# Side-chain requirements of a nanobody directed at pyridoxamine 5'-phosphate oxidase

A protein surface that mixes charged side chains, hydrophobic residues and exposed backbone poses a difficult chemical problem: a binder must cover the nonpolar atoms while compensating the polar groups for the water they lose. The site examined here, on a Streptomyces pyridoxamine 5'-phosphate oxidase, was such a surface, and the binder was a nanobody (VHH). All structures and binding outcomes below were computed rather than measured.

Target sequence: MSDLVNEPGPAVRLRLAEEKNVWLCTVRPDGSAHVTPVWFVYQNSRWWIGSDQSSVKVRNIRKEPRVSLALEDGRFPVVAEGDALLIRDGFPREVVTAFEHKYGWDVSAPTRPGSKRVLLEVHVRRWLLAGTAQ

Starting nanobody: QLQLVESGGGLVQAGGSLRLSCTASGFSRNLGWFRQGPGKEREFVASIYLMVGVTYYADSVKGRFTISRDNAKNTLYLQMNSLKSEDTAVYYCAAAKDPTVLILEDVDYWGKGTRVTVSS

The two are predicted to dock like this:
């Protein structure tokens, strides 16, 4: 159940709905950090991120599913730490619809011929909302 | 290699209950149950992503089956209530190497199965 993780308040939820980009941090097999900007929707207390199945972030997640996500404005930080689960088939319809509404884009569609999509379902362990860039 | 050992199958009347167990020999991030009825393809029943305790169910079993685990015993359970003849199958414990929402194509490790027969 979700009572182990505080849900973000209304102001944070509004930013999650409106802001277009999040920085996703994953861990490479050698332990080094990888950071890349991605599109996302936040729905059902989860972050949802589409990716090419062969991407660096997906290869990293297969070995180490713990990830961090940070919105762009460090003056008002919104950071989530959690586990990313891979969905290779059967993307939830409401998530596909949410991406279409937010970005005008089909998250399930291959980005190039022969490529395969995966959906990342991120379950938040901790929200880091304090502090500011100095 | 991860080994999975199921138990708890048997003969039960429609409307009855059974609890299946699966003991895992090592670490896995996910565990789940699949089943194969007579003349049918193996199908997903339920799964749990163990690191955060999130669960998933096939529509055909929602509200009737509950997946859970005993943290101390490294044992997965499937509580099956309100059993129907359509639930007659061999039930398999399953796991994947990848941190997935478990589907048939993701399974890397299977148990031997335990038979459940639901009589009318």
């Amino acid at each position: 159940m979700s009572d182990l993780v505080n849900e973000p308040g209304p102001a944070v939820r509004l930013r999650l709905a409106e802001e277009k980009n999040v920085w996703l941090c994953t861990v490479r097999p050698d332990g080094s950090a990888h950071v890349t900007p991605v599109w996302f929707v936040y729905q059902n207390s989860r972050w949802w991120i589409g990716s090419d199945q062969s991407s660096v972030k997906v290869r990293n997640i297969r070995k180490e599913p713990r990830v961090s996500l940070a919105l762009e404005d460090g003056r008002f930080p919104v950071v989530a730490e959690g586990d990313a689960l891979l969905i290779r088939d059967g993307f939830p319809r409401e998530v596909v619809t949410a991406f279409e509404h937010k970005y005008g884009w089909d998250v399930s569609a291959p980005t190039r011929p022969g490529s395969k999509r995966v959906l990342l379902e991120v379950h938040v362990r901790r929200w880091l909302l304090a502090g500011t860039a100095q | 290699q991860l080994q999975l050992v199921e138990s708890g199958g048997g003969l039960v009347q429609a409307g009855g209950s059974l609890r299946l167990s699966c003991t895992a020999s090592g670490f896995s991030r996910n565990l789940g149950w699949f089943r194969q009825g007579p003349g049918k393809e193996r199908e997903f029943v339920a799964s749990i992503y163990l690191m955060v305790g999130v669960t998933y169910y096939a529509d055909s079993v929602k509200g009737r089956f509950t997946i859970s685990r005993d943290n101390a015993k490294n044992t997965l359970y499937l509580q099956m209530n309100s059993l129907k003849s359509e639930d007659t199958a061999v039930y398999y414990c399953a796991a994947a190497k990848d941190p997935t929402v478990l589907i048939l194509e993701d399974v890397d490790y299977w148990g031997k199965g335990t038979r459940v027969t639901v009589s009318s």

Residues were numbered sequentially along each chain, without an antibody numbering scheme. In the starting model, the nanobody's first binding loop (CDR1) lay by target K63 and P65, its CDR2 region faced the strands bearing D83 and H123, and its CDR3 ran alongside L86. Each mutant was built from and compared with the running best, initially the starting design.

## The helix end and the neighbouring strands

The predicted effect of combining R29Y, V52I and D98N on binding was negative. Binder R29 had hydrogen-bonded to the backbone of target K63, V52 had only grazed the target, and D98 had formed salt bridges with target R62 and R88. Asparagine lacks the charge for that pairing, but the mutant could not be placed reliably, and no single substitution could be blamed.

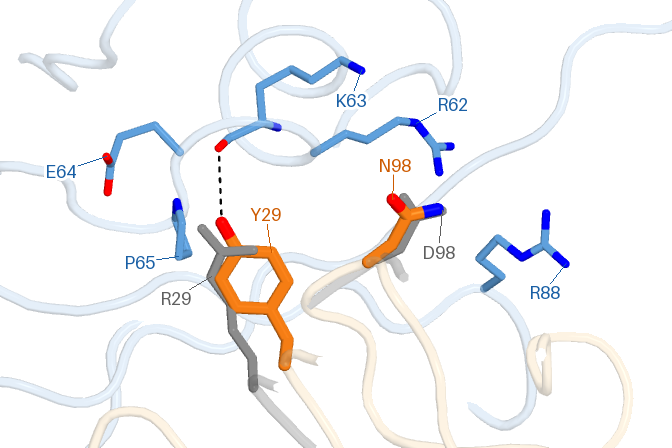
R29Y and D98N near target R62, K63, P65 and R88, with old side chains in gray, new ones in orange and target residues in blue. Here and below, any dashes link polar atoms that lie close in one sampled model; the text follows the consensus of the predictions, so the two can differ.

For the mutant carrying V54L, D98Y and P99Y, the computed verdict was a severely impaired binder. Binder V54 had rested against target H123, while P99 had nestled among I61, R62 and P65, next to the salt-bridging D98. No dependable pose emerged. Adjacent tyrosines may have crowded the end of the target helix, in addition to removing a negative charge.

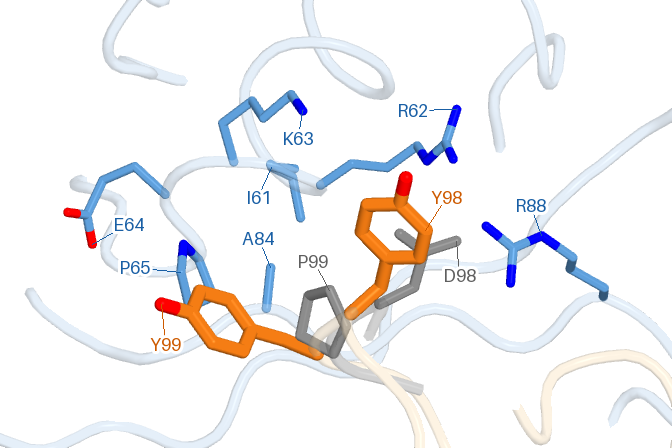
P99Y and D98Y, laid onto the earlier design's pose, near target I61, R62, P65 and R88.

All told, the P99V mutant was predicted to bind far more weakly. Besides its packing, binder P99 had shared a main-chain hydrogen bond with target L86. Proline's ring restricts the backbone, so valine, though similarly small and nonpolar, may have failed to hold CDR3 in the shape this pairing required. Its own contacts remained undetermined.

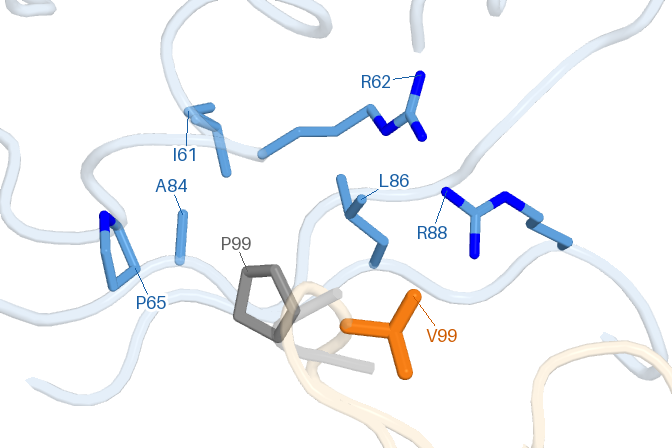
P99V, superimposed on the earlier pose, among target I61, R62, P65 and L86.

Y49F had a strongly negative effect on modelled binding. Binder Y49 had lain against target D83 and L85 and hydrogen-bonded to D83. Phenylalanine retains the ring and lacks only the hydroxyl, so the absence of a credible complex suggested that this polar link was important.

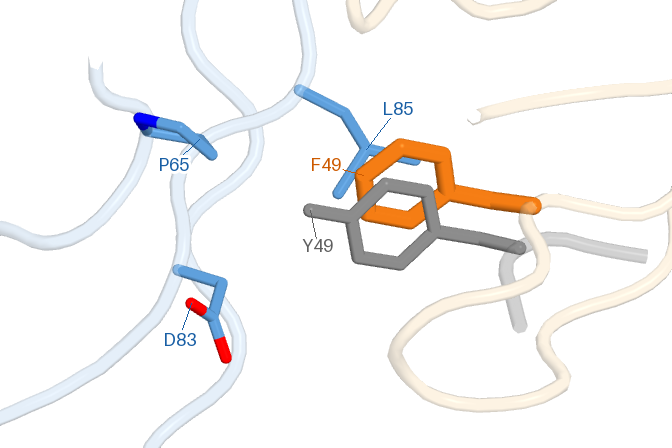
Y49F beside target P65, D83 and L85.

The mutant combining Y49H, D98K and I103M was judged a much poorer binder in the prediction, and its placement was uncertain. Histidine shortened the side chain that had reached target D83, and lysine reversed the charge facing R62 and R88. Binder I103 had merely brushed target D89, making it the least likely cause, although the substitutions were not separated.

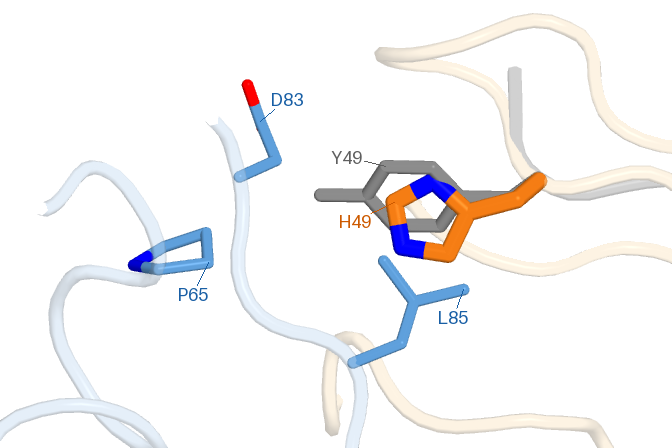
Y49H, overlaid on the earlier pose, with target P65, D83 and L85.

Taken alone, R29Y gave a mutant expected to bind far more weakly. The arginine had reached the backbone of target K63 and leaned on P65, whereas the tyrosine mutant had no well-defined pose. In this sequence background, a rigid ring apparently could not stand in for the long, flexible hydrogen-bond donor.

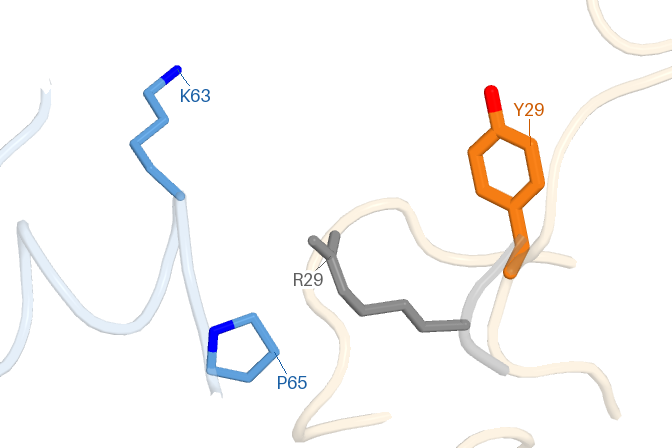
R29Y, placed on the earlier pose, next to target K63 and P65.

The computed effect of Y56F on binding was negative. Binder Y56 had hydrogen-bonded to target E121 and H123, which the phenylalanine side chain cannot do, and no trustworthy pose remained. This hydroxyl also seemed to contribute, although removing it cost less than at position 49.

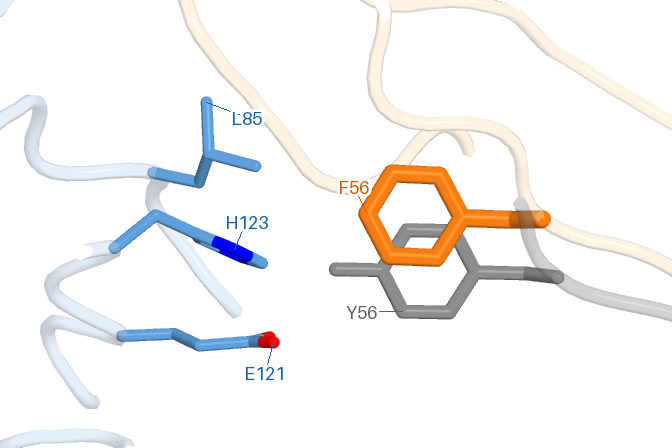
Y56F with target L85, E121 and H123.

For D98R, the predicted verdict was a greatly impaired binder. The aspartate had paired with target R62 and R88, and the substitution brought another positive charge to these arginines. Repulsion and added bulk were plausible causes, though there was no reliable mutant complex in which to check them.

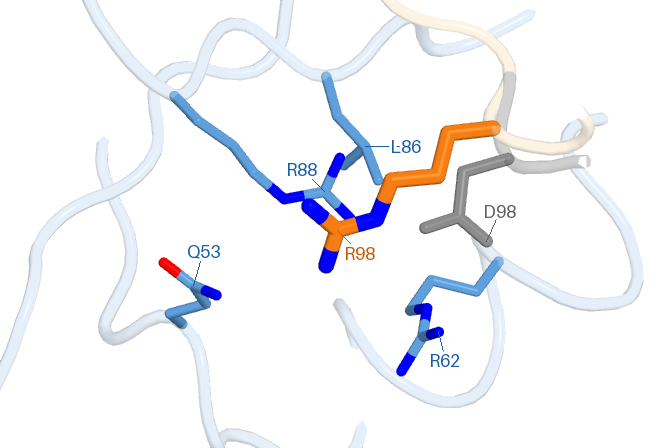
D98R, laid onto the earlier pose, near target Q53, R62, L86 and R88.

Overall, the P99I mutant was modelled as binding much more weakly, with no settled position on the target. Isoleucine offered more nonpolar surface than valine to target I61 and P65, yet also fell far short of proline. Hydrophobicity alone therefore seemed insufficient here.

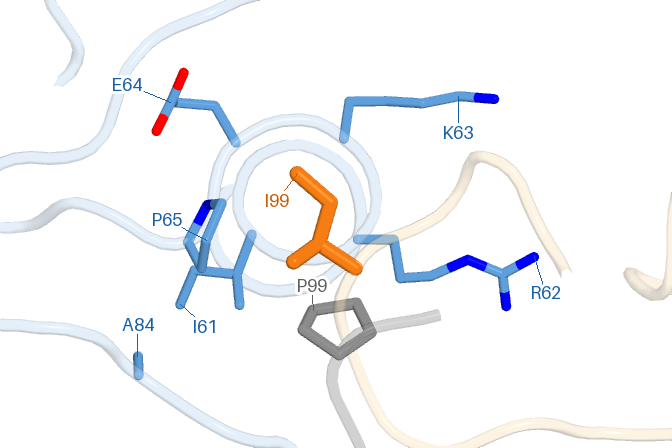
P99I beside target I61, R62, P65 and A84.

## The D83 and H123 surface and its surroundings

The effect of V52I alone on predicted binding was strongly positive. Valine had scarcely reached target D83, H123 and R125, whereas isoleucine, larger by one methylene group, packed against D83 and H123 and probably filled a gap. Elsewhere, binder R29 gained a hydrogen bond to the backbone of target R62. This mutant became the running best, and it showed that a useful substitution had been masked earlier by the accompanying R29Y and D98N.

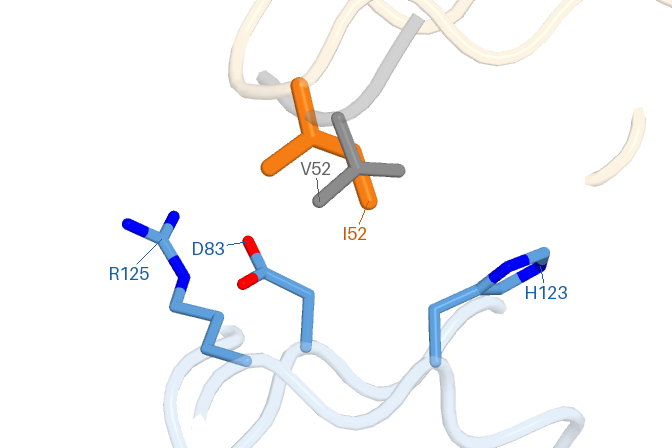
V52I with target D83, H123 and R125.

When R29Y was made on the I52 background, the computed verdict was a markedly impaired binder. It removed an arginine that now bonded to the backbone of target R62 as well as K63, and the mutant could not be positioned with confidence. The added packing at position 52 evidently did not compensate.

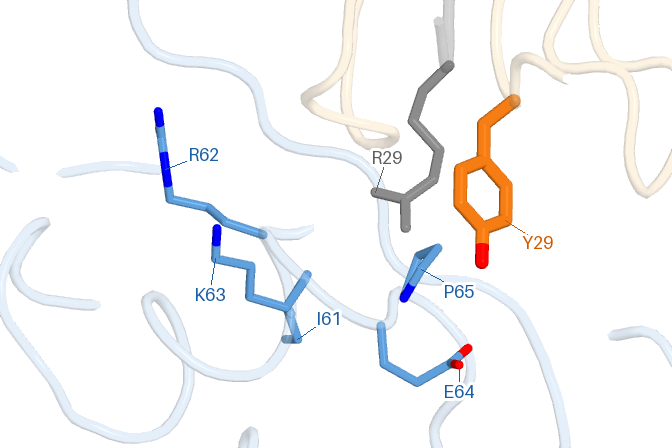
R29Y alongside the target segment from I61 to P65.

Taken together, Y49F, P99V and V101S were predicted to weaken binding greatly, leaving no convincing pose. Binder V101 had contacted target L85 and I87 while pairing with the backbone of L86, and serine would cover those hydrophobic side chains poorly. Its share of the loss was unknown, however, since the other substitutions had each been very damaging alone.

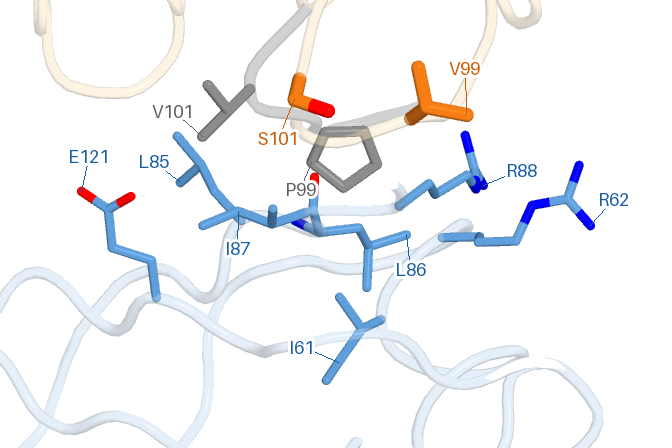
P99V and V101S, superimposed on the earlier pose, near target I61, R62, L85, L86 and I87.

Y49K had a large negative effect on computed binding. Lysine could in principle have paired with target D83, but no reliable complex supported that arrangement. Considered with the phenylalanine and histidine mutants, this suggested that the position needed tyrosine's combination of a ring against target L85 and a hydroxyl within reach of D83.

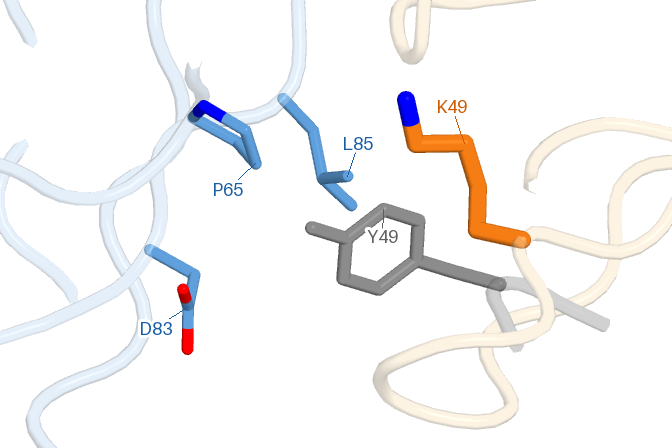
Y49K near target P65, D83 and L85.

The V54H mutant was rated a far poorer binder in the calculation. Valine had supplied a compact nonpolar contact with target H123. The larger, more polar imidazole may not have fitted there, although its contacts could not be established.

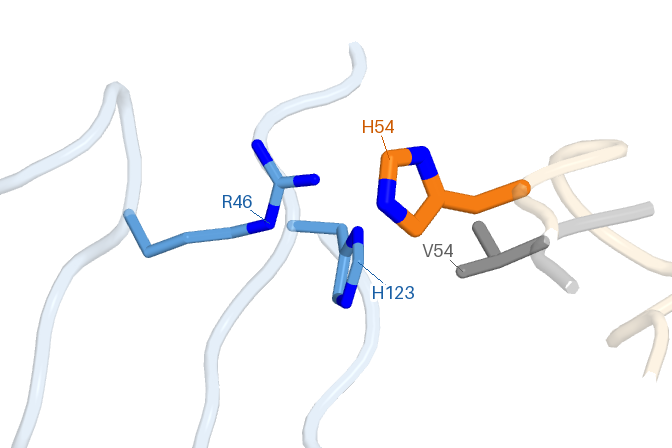
V54H with target R46 and H123.

## The binding loops around L86 and P65

The modelled effect of N30T on binding was positive. Neither residue at binder position 30 touched the target consistently, so direct contacts did not explain the gain. In CDR3, D98 came to rest against target L86 and T100 gained a hydrogen bond to that residue's backbone, while P99 lost its contact with target R62. An indirect adjustment of the loops was one possible reading. N30T joined V52I in the running best.

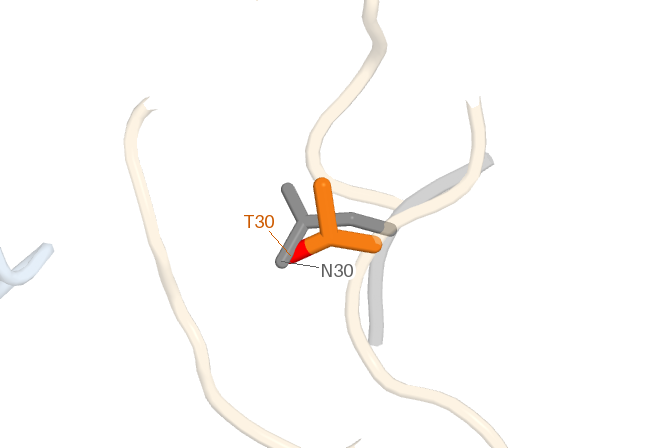
N30T, with no target residue close enough to be drawn.

For P99T, the prediction returned a severely impaired binder with no dependable pose. Proline had still been touching target I61 and P65 and pairing with the L86 backbone. Threonine, like the other replacements tried here, lacks the ring that ties side chain to backbone, which strengthened the inference that loop geometry was at stake.

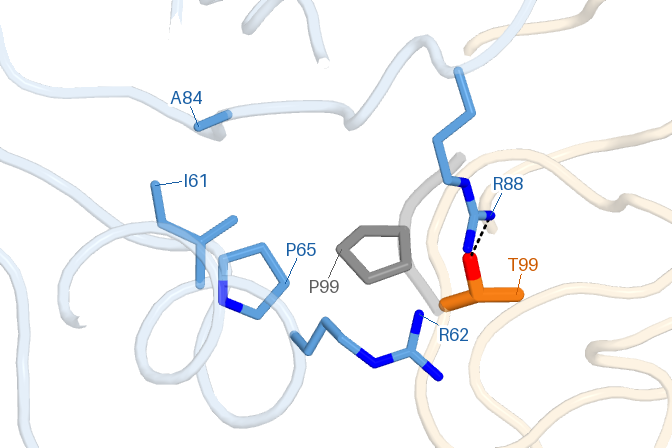
P99T among target I61, R62, P65, A84 and R88.

All told, the mutant carrying R29Y, M51R and I103T was predicted to bind more strongly. Binder Y29 kept the hydrogen bond to the target K63 backbone, lost that to R62, and lay against K63 and P65. Binder M51 had by then only skimmed target D83 and R125, whereas R51 formed a salt bridge with D83 and packed against R66, despite the nearby like charges of R66 and R125. T103, like the isoleucine before it, hardly touched the target, and binder P99 regained its contact with target R62.

All three substitutions were carried forward. The new salt bridge was an attractive explanation, but no mutant isolated it. Since R29Y alone had twice been very damaging, its effect apparently depended on the surrounding sequence, perhaps including the adjacent T30.

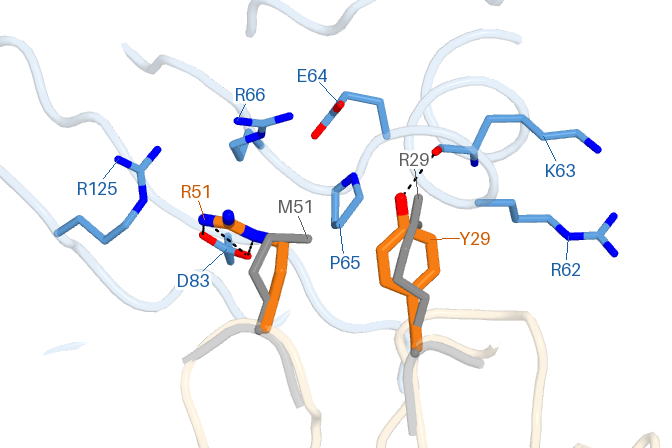
R29Y and M51R with target K63, P65, R66, D83 and R125.

## The assembled interface

The best design overall carried R29Y, N30T, M51R, V52I and I103T. It was predicted to bind far better than the starting nanobody, and its interface was modelled with confidence.

Final nanobody: QLQLVESGGGLVQAGGSLRLSCTASGFSYTLGWFRQGPGKEREFVASIYLRIGVTYYADSVKGRFTISRDNAKNTLYLQMNSLKSEDTAVYYCAAAKDPTVLTLEDVDYWGKGTRVTVSS

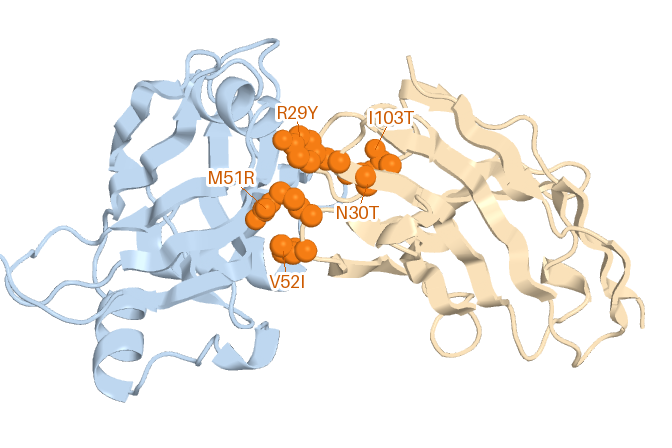
The whole final complex, with the target in pale blue, the binder in pale orange and side chains that differ from the start as orange spheres.

The predictions favored a CDR3 that paired its backbone with target L86, using proline at binder position 99 against the helix end and a nonpolar valine at 101 over target L85 and I87. Acidic residues complemented the nearby arginines, with binder D98 engaging target R62 and R88, and D106, which was never varied, engaging R88.

Across the target strands, the predictions favored tyrosines at binder positions 49 and 56, bonded respectively to target D83 and to E121 and H123, together with aliphatic packing from isoleucine at 52 and valine at 54. Threonine was preferred to asparagine at 30, while arginine at 51 was supported only in combination. Position 29 suited a hydrogen-bond donor to the target K63 backbone, with tyrosine succeeding only in the final context. The changes to avoid, by these predictions, were replacing P99, removing the hydroxyl of Y49 or Y56, placing a positive charge at 49 or 98, and introducing a polar ring at 54.